# Fitting a nanobody to a DUF2202 protein

The surface this nanobody covers is made of helices, where small alanines and other nonpolar side chains lie among histidines and charged residues. It belongs to a DUF2202 domain-containing protein from Methylococcaceae.

Target sequence: MHQTITHRLTDALQDEYKSRATYRKVNEKFGPVRPFINIVEAEGRHVDALIALFEKYQIPVPEHRWSERITVPDTFEQACLNAVADEKANTAMYDQLIAASPEPDIRRVLENLQSASRDRHLPAFERNASRQGKGGMRKHG

Starting nanobody: QLQLVESGGGLVQAGGSMRLSCAASRNTYSPIPGWHRQAPGKQRELVAKIVLEITNYADSVKGRFTISRDNTKNTVYLQMNSLKVEDTAVYYCAAYDLGEERYYWGQGTQVTVSS

All structures and binding effects here are computed estimates, which only experiments could confirm. Each step mutates the baseline, meaning the best design so far, and is compared with it. Mutations are always in the binder, whose binding loops are CDR1, CDR2 and CDR3. Numbering runs sequentially along each chain and follows no antibody scheme.

Step 1. Problem: Binder V51 in CDR2 rests on target A49 and A52, while G99 in CDR3 skims target N112, S115, A116 and R120. What does V51→F/G99→W do? Solution: The pair is expected to reduce affinity, and the baseline stays. No reliable binding pose emerges. Both sites may lack room for an aromatic ring, though either mutation could be responsible.

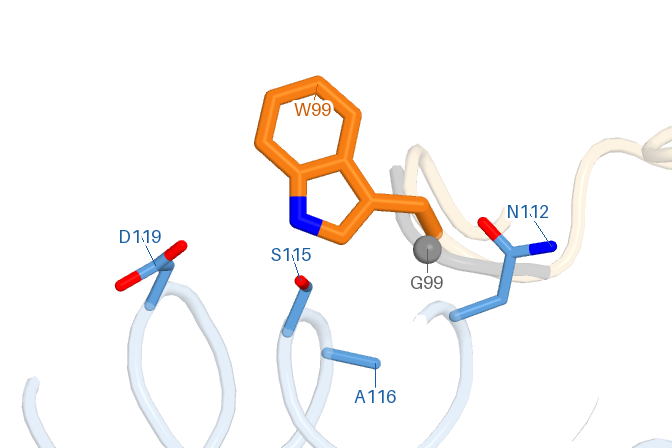
G99→W, with the old residue in gray, the new one in orange, and target N112, S115, A116 and D119 in blue. Only one of the repeated predictions is pictured each time, with dashes for its possible hydrogen bonds; the discussion ignores those that don't recur across predictions.

Step 2. Problem: Binder E53 forms a salt bridge with target K56, and binder E101 hydrogen-bonds to target H46 and H121. How does E53→R/E101→D fare? Solution: It is predicted to bind far worse and is dropped. The model cannot place it with confidence. Arginine would bring a positive charge toward the target's lysine, and aspartate shortens the reach toward the histidines, so both are plausible causes.

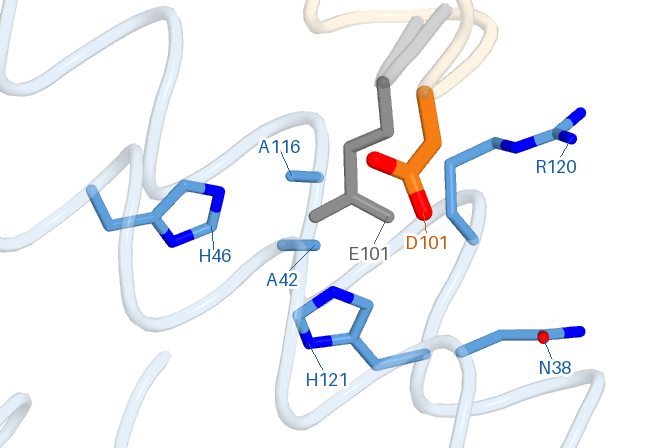
E101→D, with the variant laid onto the earlier pose, near target A42, H46, A116 and H121.

Step 3. Problem: Binder P31 in CDR1 has no lasting contact with the target, and Y103 in CDR3 only grazes target R45. What comes of P31→Y/Y103→W? Solution: This is a predicted gain, and the variant becomes the baseline. Y31 still makes no consistent contact and W103 still only brushes R45, so the contacts do not explain the improvement.

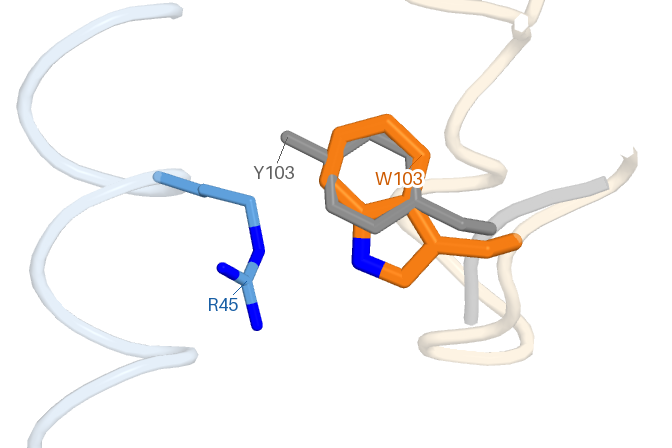
Y103→W beside target R45.

Step 4. Problem: Binder Y29 leans on target R108, and binder L98 sits against target R45, H46 and N112. What happens with Y29→F/L98→Y? Solution: The variant is less likely to bind, by the model, and is set aside. The nanobody adopts a different pose, in which F29 has no stable partner and Y98 lies against target E41, G44, R45 and D48, hydrogen-bonding to D48. The shift may mean that tyrosine fits poorly where leucine sits.

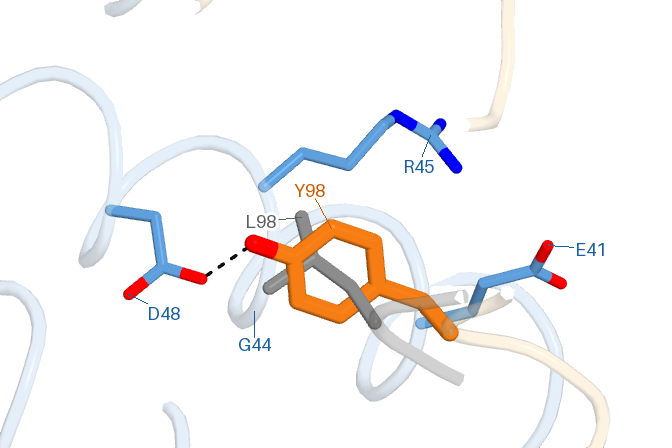
L98→Y, with the old binder laid onto the new pose, near target E41, G44, R45 and D48.

Step 5. Problem: Binder S30 lightly touches target R108 and N112, while binder E101 meets target A42 and A116 and bonds to H46 and H121. What is the effect of S30→E/E101→N? Solution: A large predicted loss leaves the baseline in place. There is no dependable pose to inspect, so the cost of a larger, charged residue at 30 cannot be separated from that of an amide at 101.

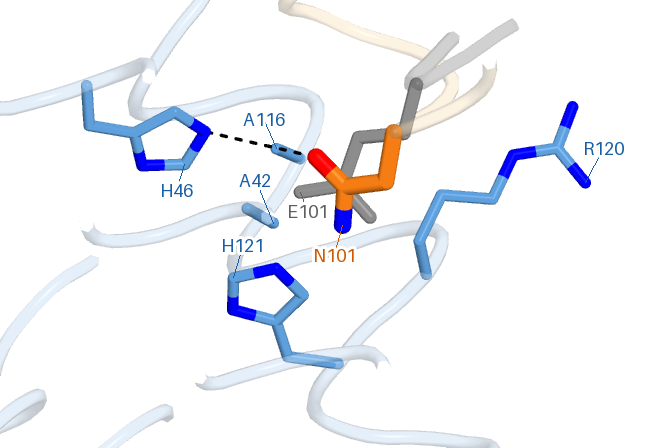
E101→N among target A42, H46, A116, R120 and H121.

Step 6. Problem: Binder G99 lies just within reach of target N112, S115, A116 and R120. What does G99→D do alone? Solution: It is predicted to diminish binding sharply and is not kept. The model finds no convincing pose. Glycine probably lets the loop approach the helix closely, or bend in a way other residues resist, which would also fit the tryptophan result in step 1.

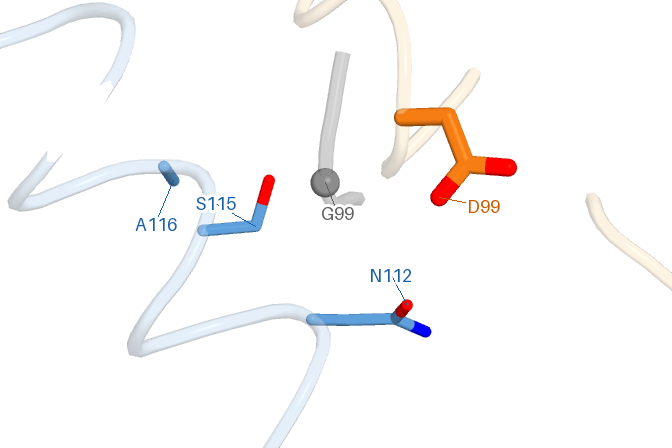
G99→D next to target N112, S115 and A116.

Step 7. Problem: Binder Y96 lies along target R45 and hydrogen-bonds to it, while binder E101 bonds to target H46 and H121. How does Y96→Q/E101→I compare? Solution: The pair is expected to reduce affinity greatly, so the baseline holds. Its placement is uncertain. Removing the ring beside the arginine could be costly, as could putting a branched, nonpolar side chain near the histidines.

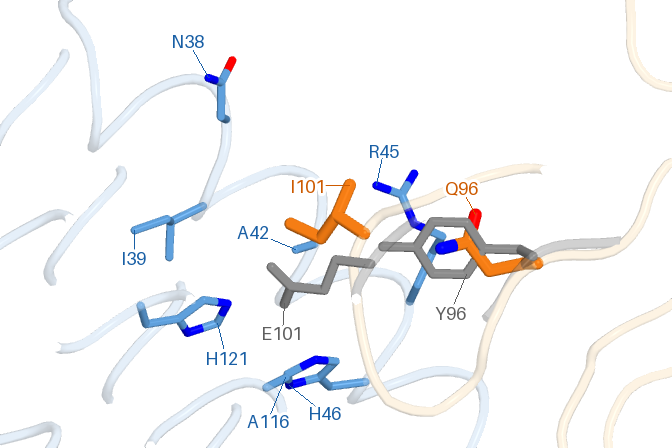
Y96→Q and E101→I, with the variant laid onto the earlier pose, near target A42, R45, H46 and H121.

Step 8. Problem: In this baseline, binder E53 only grazes target K56, and binder L98 nestles against target R45, H46 and N112. What follows from E53→D/L98→N? Solution: The variant is predicted to bind far worse and is discarded. No trustworthy pose results. Asparagine is close to leucine in size but polar, so it may be a poor substitute in a partly buried spot.

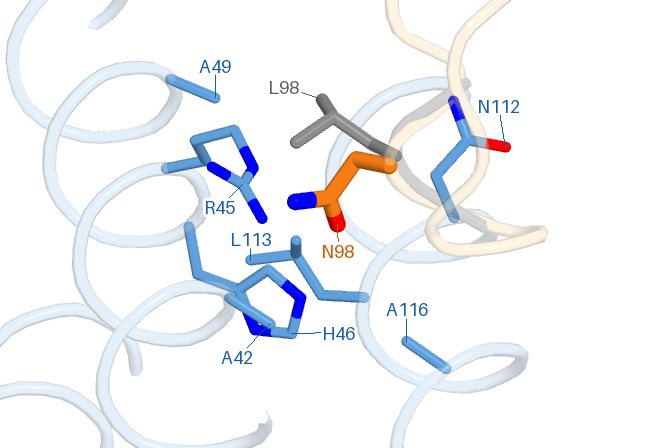
L98→N, with the variant laid onto the earlier pose, near target R45, H46, A49, N112 and L113.

Step 9. Problem: Binder E53 has only that glancing contact with target K56. What does E53→D do by itself? Solution: Predicted binding is about the same, and the baseline keeps E53. D53 forms a salt bridge with K56 and binder E101 gains contact with target R120, but binder L98 loses target H46. Since aspartate is tolerated here, L98→N is the likely source of the loss in step 8.

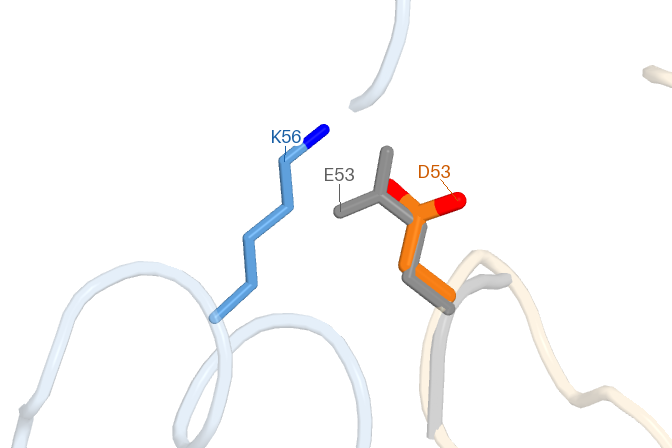
E53→D beside target K56.

Step 10. Problem: Binder Y29 rests on target R108, and binder Y96 both touches and hydrogen-bonds to target R45. Where does Y29→F/Y96→M lead? Solution: Expected affinity hardly changes, and neither mutation is kept. F29 just brushes R108, while M96 lies against R45 without the hydrogen bond. Binder L98 loses target H46, and binder E101 trades its H46 bond and A42 contact for contact with target R120. Neither tyrosine hydroxyl seems essential, which points toward L98→Y as the trouble in step 4.

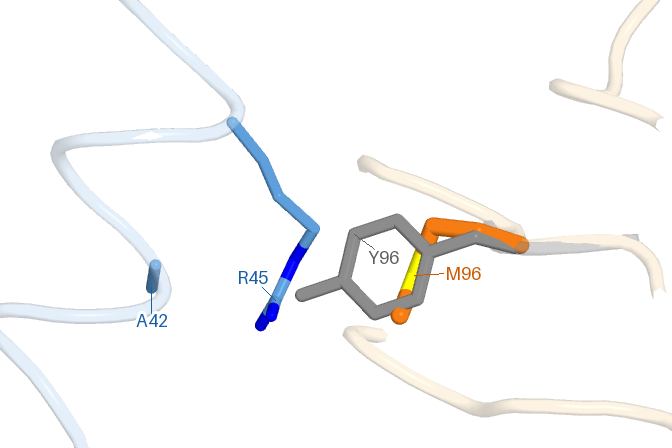
Y96→M near target A42 and R45.

Step 11. Problem: Binder L98 contacts target R45, H46 and N112, and binder E100 sits at the edge of target R120. What is the result of L98→Y/E100→I? Solution: By the model, this variant is far less likely to bind, and the baseline stands. No clear pose emerges. Tyrosine may again be too bulky at 98, and removing an acid near the target's arginine could add to the cost.

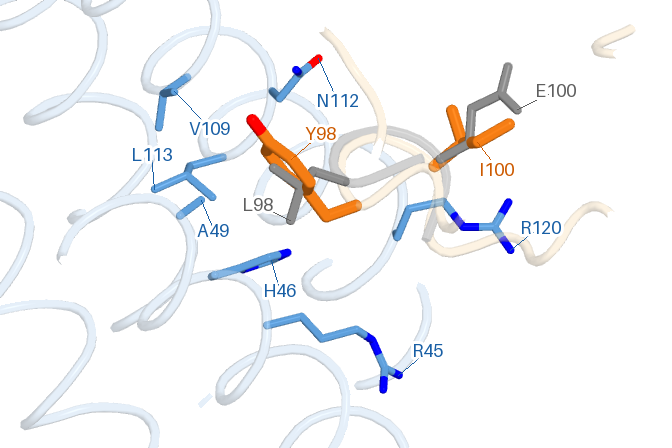
L98→Y and E100→I with target R45, H46, A49, N112 and R120.

Step 12. Problem: Binder E101 touches target A42, A116 and H121, with hydrogen bonds to H46 and H121. How does E101→S fare? Solution: It is predicted to boost binding and joins the baseline. S101 keeps the bond to H121, and binder W103 gains one to target E41. Binder Y29 loses target R108, and binder Y96 loses its bond to target R45. A small hydroxyl may suit this spot by avoiding the cost of partly burying a charge. Aspartate, asparagine and isoleucine are all bulkier, though none is tested alone.

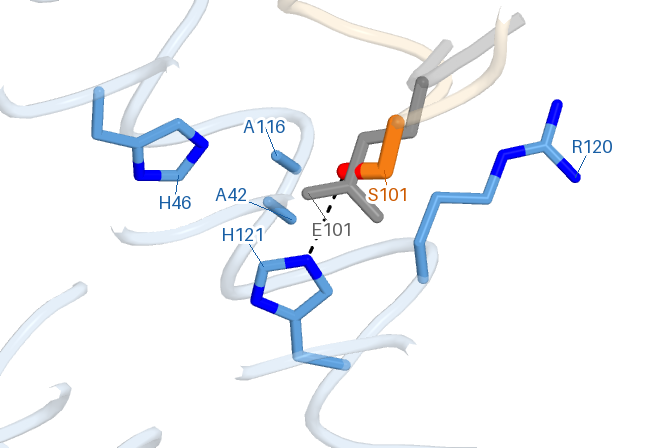
E101→S among target A42, H46, A116, R120 and H121.

Step 13. Problem: Binder S30 now skims target N112, and binder E100 lies against target R120. What does S30→T/E100→Q change? Solution: Predicted affinity stays level, and the baseline is unchanged. T30 grazes target R108, Q100 touches and hydrogen-bonds to R120, and the backbone of binder G99 bonds to target S115. The salt bridge from binder E53 to target K56 is lost, perhaps offsetting these additions. A negative charge at 100 appears dispensable.

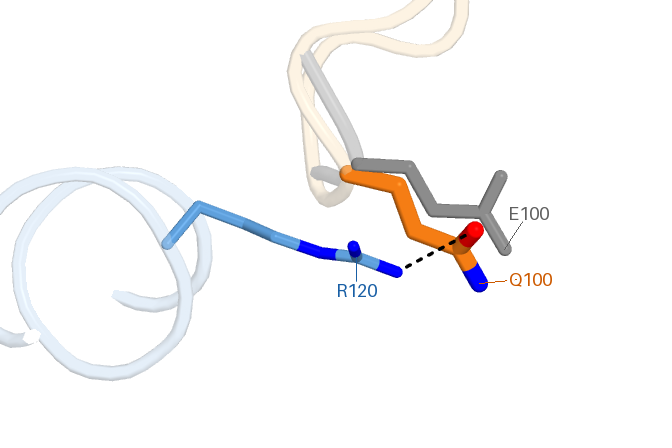
E100→Q beside target R120.

Step 14. Problem: Binder I32 makes faint contact with target R45, and binder E100 rests on target R120. What comes of I32→V/E100→R? Solution: The outcome is a predicted loss, and the pair is dropped. V32 has no regular contact. R100 stays against R120 and bonds to it through the backbone, but brings like charges together. That repulsion is a plausible cause, although binder L98 also loses target H46. Added contacts from binder Y29 to target R108 and binder G99 to target S115 do not make up the difference.

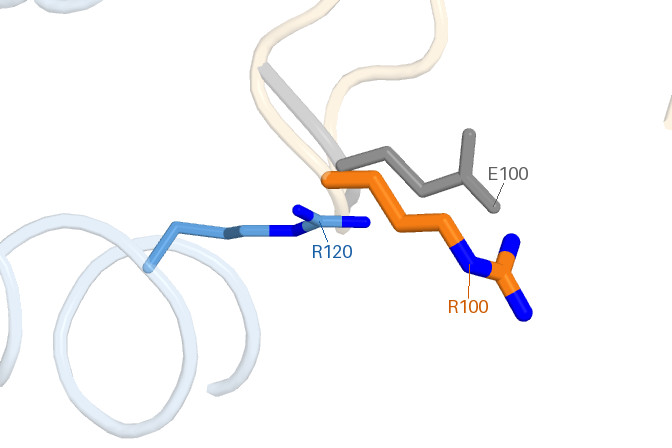
E100→R beside target R120.

Step 15. Problem: Binder L52 sits on target A52, L53 and V109, and binder S101 hydrogen-bonds to target H121. What happens with L52→K/S101→G? Solution: The variant is predicted to bind much worse and is not carried forward. The model settles on no firm pose. Lysine would put a charge on a nonpolar patch, while glycine would remove the hydroxyl and may loosen the loop. Either could account for the result.

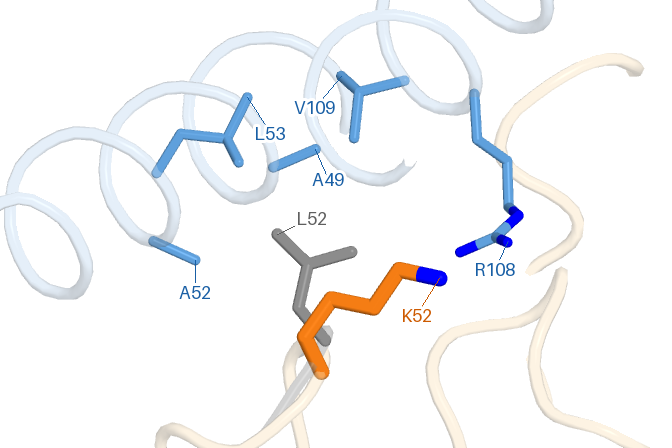
L52→K, with the variant laid onto the earlier pose, near target A49, A52, L53, R108 and V109.

Step 16. Problem: Binder L98 now lies against target R45, H46 and A49. How does L98→W compare? Solution: This single mutation is expected to reduce affinity severely, so leucine stays. No reliable pose is found. Together with the tyrosine and asparagine variants, it suggests a site that needs a nonpolar side chain but has too little space for a large ring.

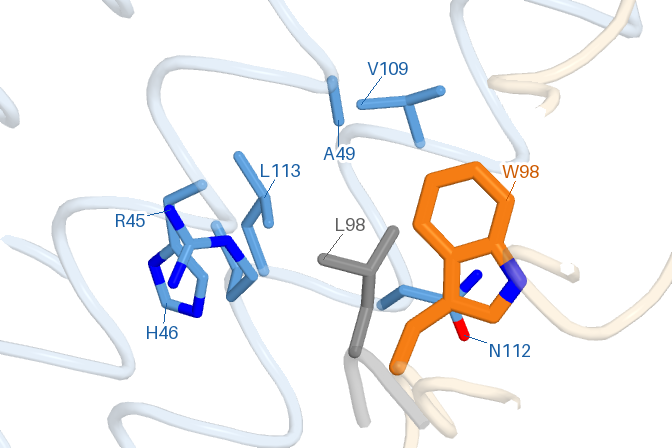
L98→W, with the variant laid onto the earlier pose, near target R45, H46, A49, N112 and L113.

Step 17. Problem: Binder P33 has no persistent target contact, and binder I54 touches target A52. What does P33→T/I54→V do? Solution: The pair is expected to enhance affinity and enters the baseline. T33 also lacks a regular partner, while V54 meets target A52 and E55. Binder I32, E53 and L98 settle against target R45, K56 and L113 respectively, although binder S101 and W103 lose their bonds to target H121 and E41. Replacing proline and trimming isoleucine may let the loops seat more closely, but neither can be credited alone.

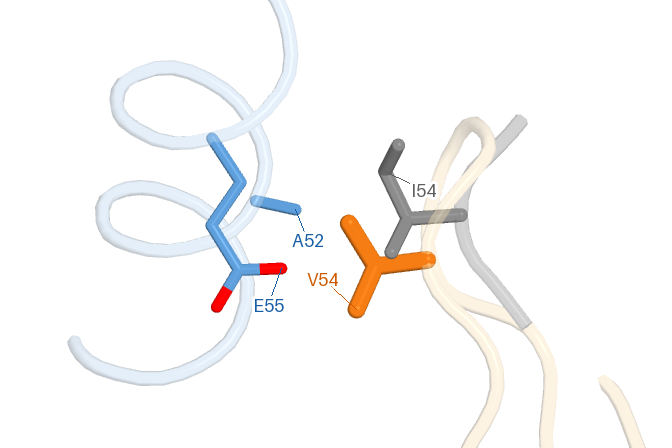
I54→V near target A52 and E55.

Step 18. Problem: Binder W103 rests against target R45. What is the effect of W103→Y, which restores the starting residue? Solution: Predicted binding is essentially unchanged, and the baseline keeps tryptophan. Y103 only brushes R45, so the closer contact seems to matter little. This hints that P31→Y contributes in step 3, though the surrounding design now differs.

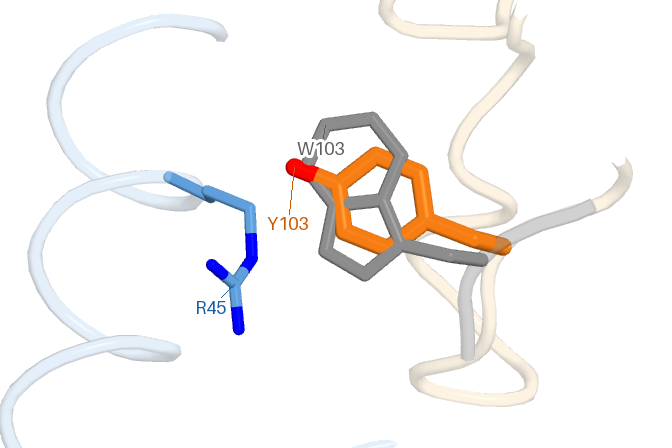
W103→Y beside target R45.

The best design is the baseline from step 17. It carries P31→Y/P33→T/I54→V/E101→S/Y103→W, has a confidently modelled interface, and is predicted to bind far better than the start.

Final nanobody: QLQLVESGGGLVQAGGSMRLSCAASRNTYSYITGWHRQAPGKQRELVAKIVLEVTNYADSVKGRFTISRDNTKNTVYLQMNSLKVEDTAVYYCAAYDLGESRWYWGQGTQVTVSS

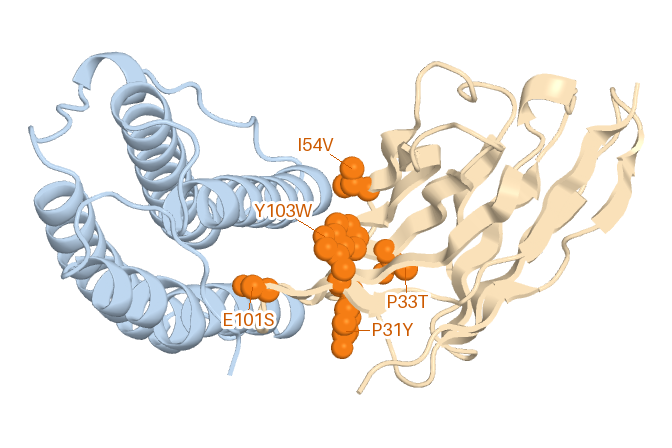
The whole final complex, with the target in pale blue, the binder in pale orange and the side chains that differ from the start as orange spheres.

For this target, the predictions favor modest nonpolar side chains at the center of the interface. Binder L98 fits against target R45, H46, A49 and L113, while binder V51, L52 and V54 cover the patch around target A49, A52 and L53. Polar contacts surround them: binder K49 pairs with target D48, binder Y29 hydrogen-bonds to target K56, and the backbone of binder E100 bonds to target R120. Binder I32, Y96 and W103 gather around target R45.

In CDR3, the predictions favor leucine at 98, glycine at 99 and a small, neutral serine at 101. They leave more freedom elsewhere in the binder, accepting either acid at 53, tyrosine or tryptophan at 103 and, within paired mutations, methionine at 96 and glutamine at 100. They argue most clearly against a bulky or polar residue at 98 and aspartate at 99. With less certainty, because the mutations come in pairs, they also disfavor large rings at 51 and 99, a charge at 52, and positive residues facing target K56 or R120.